# Substitutions in an antibody Fv against an acyl carrier protein

The target is an acyl carrier protein from Actinomycetes: MSENPVVRDVDTVNESEVFDGIVSMLAEMLAEFDVDPSEIGRDTEFHDDLEMESIDLVALSGLLRERWGDQVNFAQFIAGMELEQIMHVTVGQLVRFVVDSVNNPSPGGEDQP

The starting Fv, with heavy (HC) and light (LC) chains each numbered sequentially: VH: EVQLVQSGAEVKKPGASVKVSCKASGYTFTDHFIYWVRQAPGQGLEWIGEIDPWDDYTNFNEKFKSRATLTVDTSTSTAYLELSSLRSEDTAVYYCARGRRFDYWGQGTLVTVSS VL: DIQMTQSPSSLSASVGDRVTITCKASQNISSSLAWFQQKPGKAPKGLIYSASKLQSGVPSRFSGSGSGTDFTLTISSLQPEDFATYYCQQRHNNLITFGQGTKVEIK

A model of the two together, with the target as the first chain:
Amino acid sequence: MSENPVVRDVDTVNESEVFDGIVSMLAEMLAEFDVDPSEIGRDTEFHDDLEMESIDLVALSGLLRERWGDQVNFAQFIAGMELEQIMHVTVGQLVRFVVDSVNNPSPGGEDQP
Amino acid sequence: EVQLVQSGAEVKKPGASVKVSCKASGYTFTDHFIYWVRQAPGQGLEWIGEIDPWDDYTNFNEKFKSRATLTVDTSTSTAYLELSSLRSEDTAVYYCARGRRFDYWGQGTLVTVSS
Amino acid sequence: DIQMTQSPSSLSASVGDRVTITCKASQNISSSLAWFQQKPGKAPKGLIYSASKLQSGVPSRFSGSGSGTDFTLTISSLQPEDFATYYCQQRHNNLITFGQGTKVEIK
């Protein structure tokens, strides 16, 4: 069976697609450091494993919105966490967050009061 | 404190299955992967696989992929390893560990497979 | 599959000695290497990750070096509590393999 072209489902993504996209963003962001993209897995921690600081996470947030739209609000994702959880946020948690945000967007975003 | 407490020792016959539990406490269970490693008597460490309790994602050593099952029960903060079609060479201490750096380990579960 | 070979298999040393253990990967694993310590009857304990980074709470007499295929764990001044078996571990491409271990014994 040859590979199937993805039937147009422009409003959804899968975990593998998002993971690969995030790894590509991280590889680009960390190109000047000795980080091997093949070391990045779903259990990779942004802070402890990739040594990313708040500024780096802000930059990542922008890339996520640029790639997958404004419904992907990483800053909001982090705001819902305890400080200890934030220090241990993983690539896998971000992948799932992006998938959920794209596939299950919040109801219409008219200028809400 | 973070603790991983494993089920007690098991004695099994060849061809049977064993299910080892690993009960976690002291942290948010779904925030960290659980890894499974075994050590045969007098031998080194052998990785079996890992599970993400957040979404049940698993990754296995190919050696075990056909016989090992990893599950979690988030309501009890417990991870499980089930190993089927046991052979005498599966006799080992089985460990669970938390996180990619194996920061915390269970006390180990001796599984003895004897004819 | 990536094989990890440790050298030596065992060694005898005295308190205060400098101890060096090597680990060789069958292919390039970049810096995806960790070191563990295990005492008899106990679960292993992590020492070094990413080839050279010290895990929290591990004494500074432990250090790791290397990249690619050749890696080294060094204990600068051996202490009584350091007599144990040491394992290297690789995790390149999210596949984990341990070395066969190096036993450090009292001379």

All structures and binding effects described here are computed predictions, not measurements.

Variant 1. The HC Tyr57→Asp, LC His92→Asn mutant is predicted to bind far less avidly than the starting design, which remains the template for further changes. HC Tyr57 rests against target Arg42, and LC His92 hydrogen-bonds to target Ser38. The smaller replacements may give up these contacts, but the variant cannot be placed reliably.

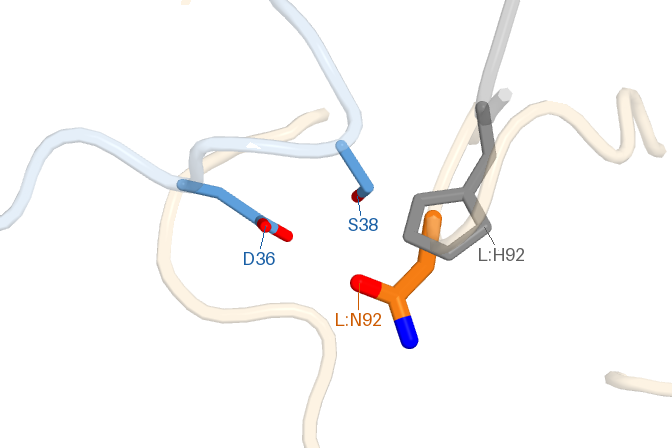
LC His92→Asn beside target Asp36 and Ser38, with the old side chain gray, the new one orange and target residues blue. Each close-up shows one of several predicted models, with close polar atoms joined by dashes; the description keeps to bonds found in a majority of the models.

Variant 2. Calculations indicate that HC Arg101→Leu with LC Arg91→Tyr is roughly neutral toward complex formation, so the template stays. The arginines' salt bridges, to target Asp49 and Asp43 respectively, disappear. However, LC Tyr91 hydrogen-bonds to target Glu39 and HC Asp52 pairs with target Arg96, which may compensate.

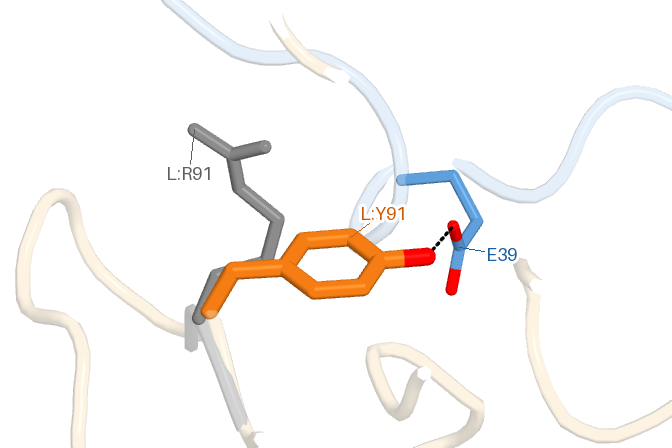
LC Arg91→Tyr near target Glu39, with the old binder overlaid on the new pose.

Variant 3. Should HC Asp55→Lys and HC Tyr57→Thr be made, predicted recognition deteriorates sharply. No dependable complex emerges, but HC Asp55 normally forms a salt bridge with target Arg96, which lysine would probably repel. Threonine also removes the ring lying against target Arg42.

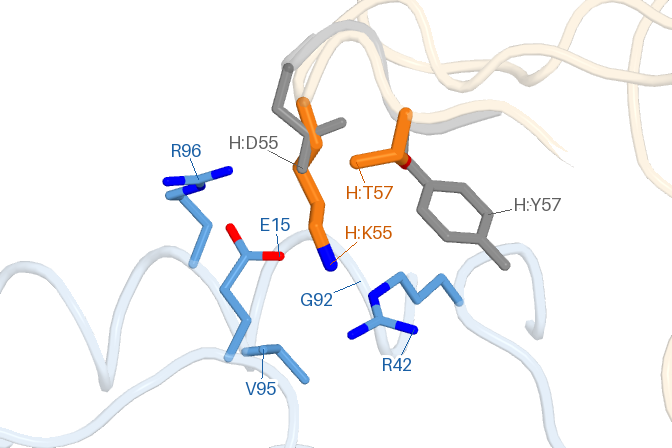
HC Asp55→Lys and HC Tyr57→Thr, overlaid on the earlier pose near target Arg42 and Arg96.

Variant 4. HC Asp31→Gly with HC Tyr57→Leu seems to diminish predicted affinity greatly, leaving the binding geometry uncertain. HC Asp31 only grazes target Gln85 in the template. Aspartate, threonine and leucine at HC 57 all accompany large losses, suggesting that the aromatic ring matters, although none is tested alone.

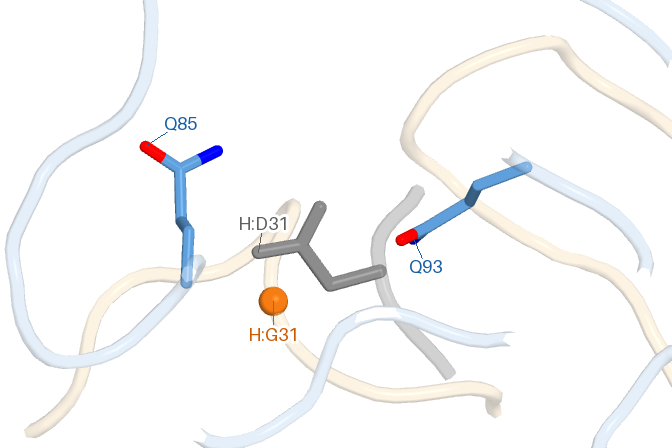
HC Asp31→Gly near target Gln85 and Gln93.

Variant 5. Computed binding strength for the HC Tyr35→Phe, LC Ser32→Glu variant is lower than for the template. Phenylalanine lacks the hydroxyl that bonds to target Asp43, while glutamate brings negative charge to a position whose backbone bonds to target Glu39. Either could hurt, but the new contacts are unresolved.

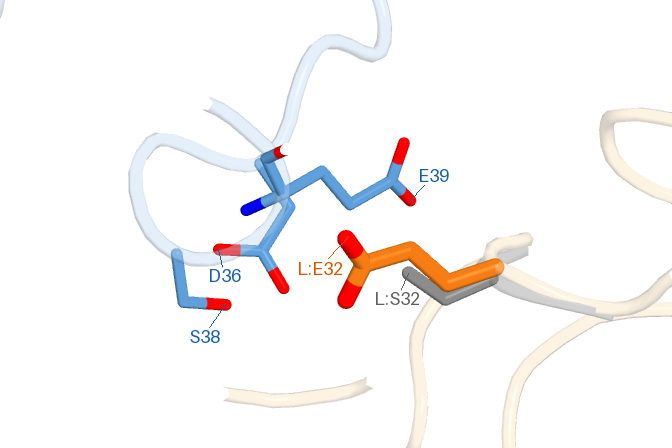
LC Ser32→Glu, overlaid on the earlier pose near target Asp36, Ser38 and Glu39.

Variant 6. The HC Phe33→His, LC His92→Ser mutant is expected to bind far less avidly than the template. HC Phe33 lies against target Arg42 and Asp43. A more polar ring may cover them poorly, and serine may not reach target Ser38, though no trustworthy structure confirms either idea.

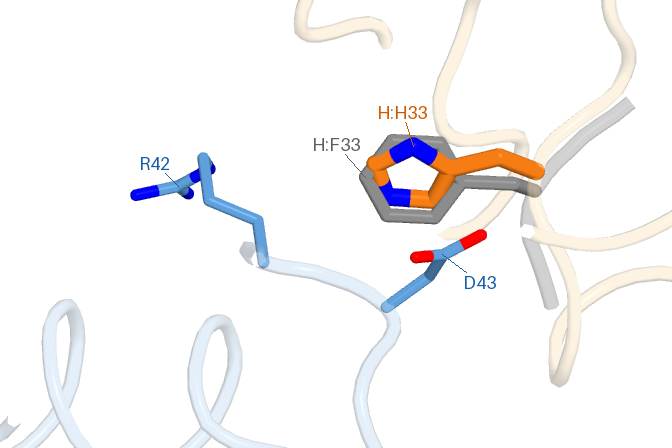
HC Phe33→His beside target Arg42 and Asp43.

Variant 7. Calculations indicate that HC His32→Lys with LC His92→Ile strongly favors complex formation, and this variant becomes the template. Where HC His32 merely brushes target Glu45 and His88, the longer, positive lysine forms a salt bridge with that glutamate. LC Ile92 trades a hydrogen bond to target Ser38 for packing across target Ser38 and Glu39. The new charge pair is a plausible explanation, but the two contributions cannot be separated.

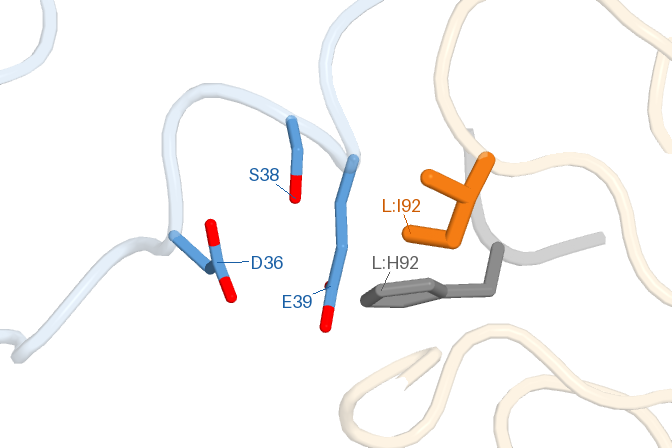
LC His92→Ile near target Asp36, Ser38 and Glu39.

Variant 8. With LC Ser32→Tyr and LC Ile92→Asn, recognition is predicted to fall far below that of the new template. Both original residues touch target Glu39. Tyrosine may be too bulky there, and asparagine may pack less well than isoleucine, but the modelled arrangement is too uncertain to tell.

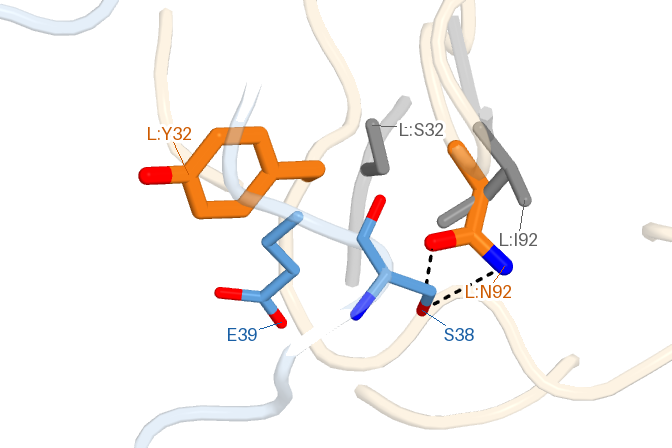
LC Ser32→Tyr and LC Ile92→Asn beside target Ser38 and Glu39.

Variant 9. HC Phe33→Arg with LC Asn94→Asp seems to cut modelled affinity severely, and no convincing placement results. Arginine replaces the ring against target Arg42 with a like charge, a likely penalty. LC Asn94 only skims target Phe19 and Ile40 through Arg42, so the aspartate's role is unclear.

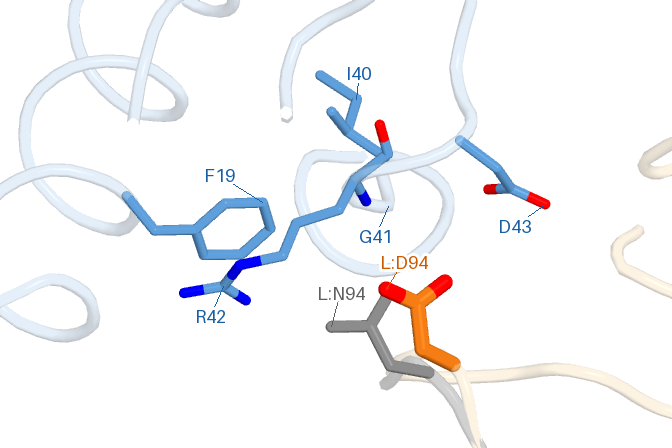
LC Asn94→Asp, overlaid on the earlier pose near target Phe19 and Ile40 through Asp43.

Variant 10. Predicted binding strength for the HC Phe33→Met, HC Arg100→Lys variant is far below the template's. Methionine still touches target Asp43 but loses target Arg42. HC Arg100 makes a salt bridge to target Asp43 and hydrogen bonds to target Thr44 and the target Glu39 backbone; lysine instead pairs with target Asp49. Preserving charge is apparently insufficient, perhaps because arginine's branched tip can hold several partners at once.

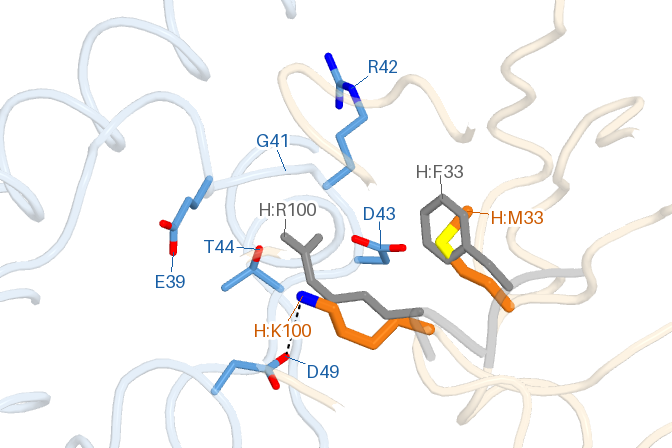
HC Arg100→Lys and HC Phe33→Met among target Glu39, Arg42, Asp43, Thr44 and Asp49.

Variant 11. The LC Ser31→Glu, LC Asn94→Tyr mutant is predicted to bind less avidly than the template. Tyrosine turns a glancing contact into packing against target Phe19 and Arg42. Meanwhile LC 31, previously backbone-bonded to target Glu39, now places a negative charge near target Asp36 and Glu39. Repulsion may outweigh the added packing.

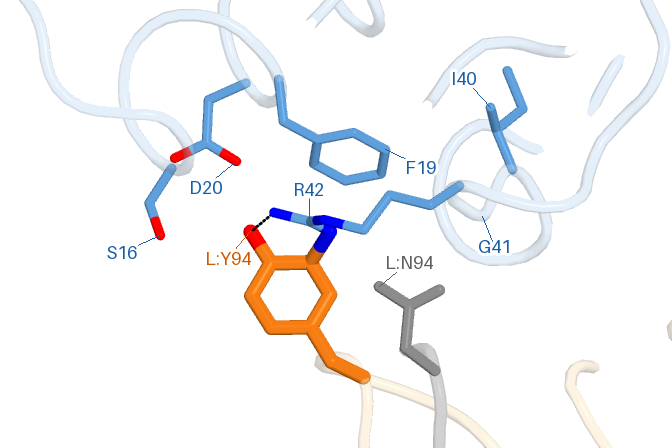
LC Asn94→Tyr near target Phe19 and Arg42.

Variant 12. Calculations indicate that HC Asp31→Thr with HC Arg101→His strongly favors complex formation, and both join the template. HC Asp31 leans on target His88, whereas threonine also contacts target Glu84 and Gln85, perhaps because a neutral residue approaches the glutamate more easily. New hydrogen bonds link HC Thr30 to target Gln85 and HC Asp52 to target Gln93. HC His101 gives up the salt bridge to target Asp49, which, as in variant 2, looks dispensable.

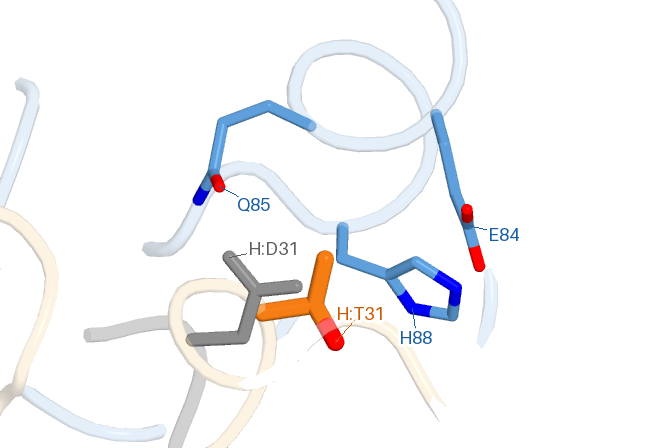
HC Asp31→Thr beside target Glu84, Gln85 and His88.

Variant 13. Should HC Thr31→Gly and HC Asp55→Phe be made, predicted recognition drops steeply from the updated template. Glycine has no side chain to set against target Glu84, Gln85 and His88, and phenylalanine cannot form a salt bridge with target Arg96. Without a reliable complex, both explanations remain inferences.

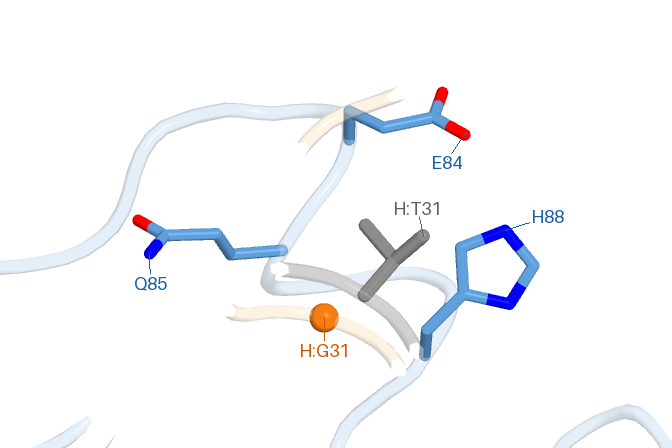
HC Thr31→Gly beside target Glu84, Gln85 and His88.

Variant 14. HC Thr28→Leu with HC Tyr35→Arg seems to diminish computed affinity. Leucine still touches target Glu84 but loses threonine's hydrogen bond to it. Arginine converts the hydrogen bond with target Asp43 into a salt bridge, so adding a charge pair does not guarantee a net gain.

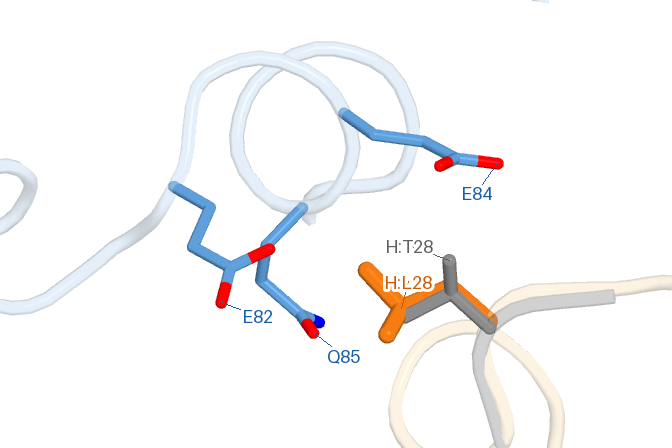
HC Thr28→Leu near target Glu82, Glu84 and Gln85.

Variant 15. Modelled binding strength for the HC Lys32→Asn, LC Ser32→Arg variant is much lower than for the template. Asparagine forfeits the salt bridge to target Glu45. Arginine contacts target Glu39 more fully than serine does, but HC Arg100 and LC Ser50 lose their hydrogen bonds to that residue, possibly through crowding.

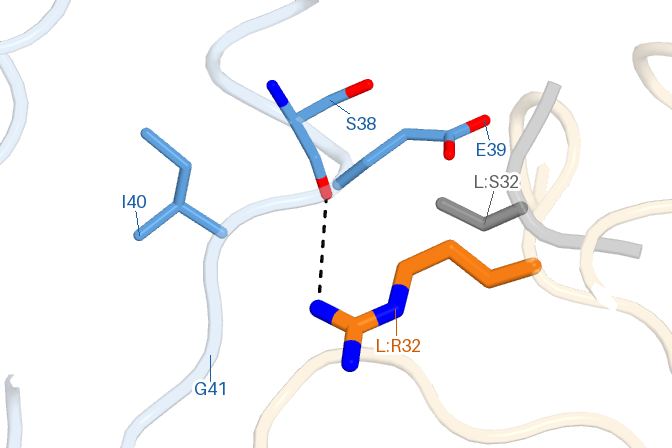
LC Ser32→Arg near target Ser38 through Gly41.

Variant 16. The LC Ser50→Val, LC Ile92→Arg mutant is expected to bind about as well as the template, which is retained. Valine replaces a hydrogen bond to target Glu39 with packing, and arginine keeps little of isoleucine's contact with target Ser38. Neither original contact appears essential.

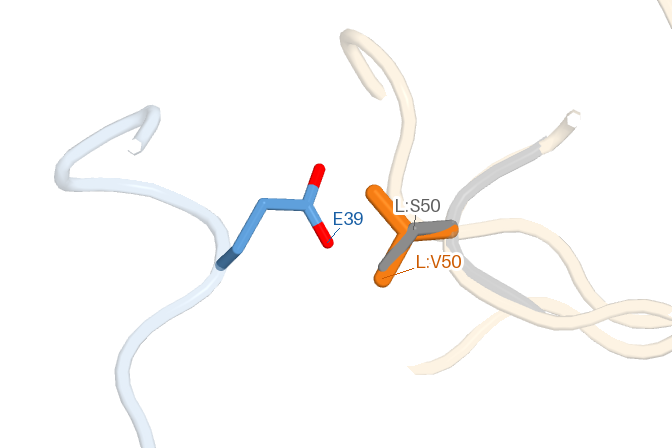
LC Ser50→Val beside target Glu39.

Variant 17. Calculations indicate that HC Asp52→Glu with HC Arg100→Glu strongly disfavors complex formation, and no secure binding mode is found. Reversing the charge at HC 100 probably repels target Asp43 and its acidic neighbors. Lengthening HC Asp52 may also disturb its bonds to target Gln93 and Arg96.

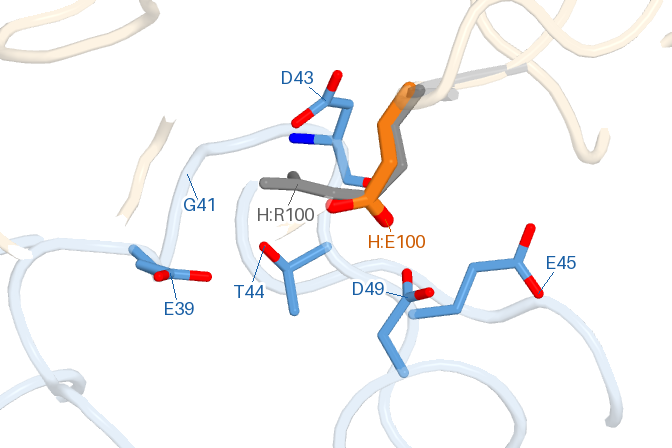
HC Arg100→Glu, overlaid on the earlier pose near target Glu39, Asp43, Thr44 and Asp49.

The best design is variant 12, which carries HC Asp31→Thr, HC His32→Lys, HC Arg101→His and LC His92→Ile. It is predicted to bind far better than the start, through a confidently modelled interface.

Its sequence is: VH: EVQLVQSGAEVKKPGASVKVSCKASGYTFTTKFIYWVRQAPGQGLEWIGEIDPWDDYTNFNEKFKSRATLTVDTSTSTAYLELSSLRSEDTAVYYCARGRHFDYWGQGTLVTVSS VL: DIQMTQSPSSLSASVGDRVTITCKASQNISSSLAWFQQKPGKAPKGLIYSASKLQSGVPSRFSGSGSGTDFTLTISSLQPEDFATYYCQQRINNLITFGQGTKVEIK

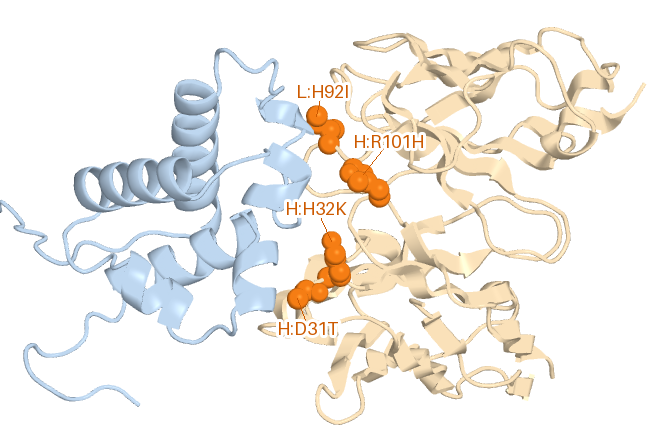
The final complex, with the target pale blue, the binder pale orange and side chains that differ from the start as orange spheres.

The predictions favor a binder that meets the target's acidic loop with well-placed positive charges and hydrogen-bond donors: HC Arg100 and HC Tyr35 at target Asp43, and HC Lys32 at target Glu45. Target Arg96 calls for the opposite charge, supplied by HC Asp52 and HC Asp55. Aromatic rings at HC 33, 54 and 57 provide packing, while small, neutral threonines at HC 28, 30 and 31 suit the target helix around Glu84 and Gln85. HC 101 and LC 50, 91 and 92 appear to tolerate some change.

The predictions disfavor acidic residues near target Asp36, Glu39 and Asp43, positive charge facing target Arg42 or Arg96, large side chains at LC 32, and replacement of HC Phe33, HC Tyr57 or HC Arg100. Because substitutions always come in pairs here, each preference at a single position is an inference.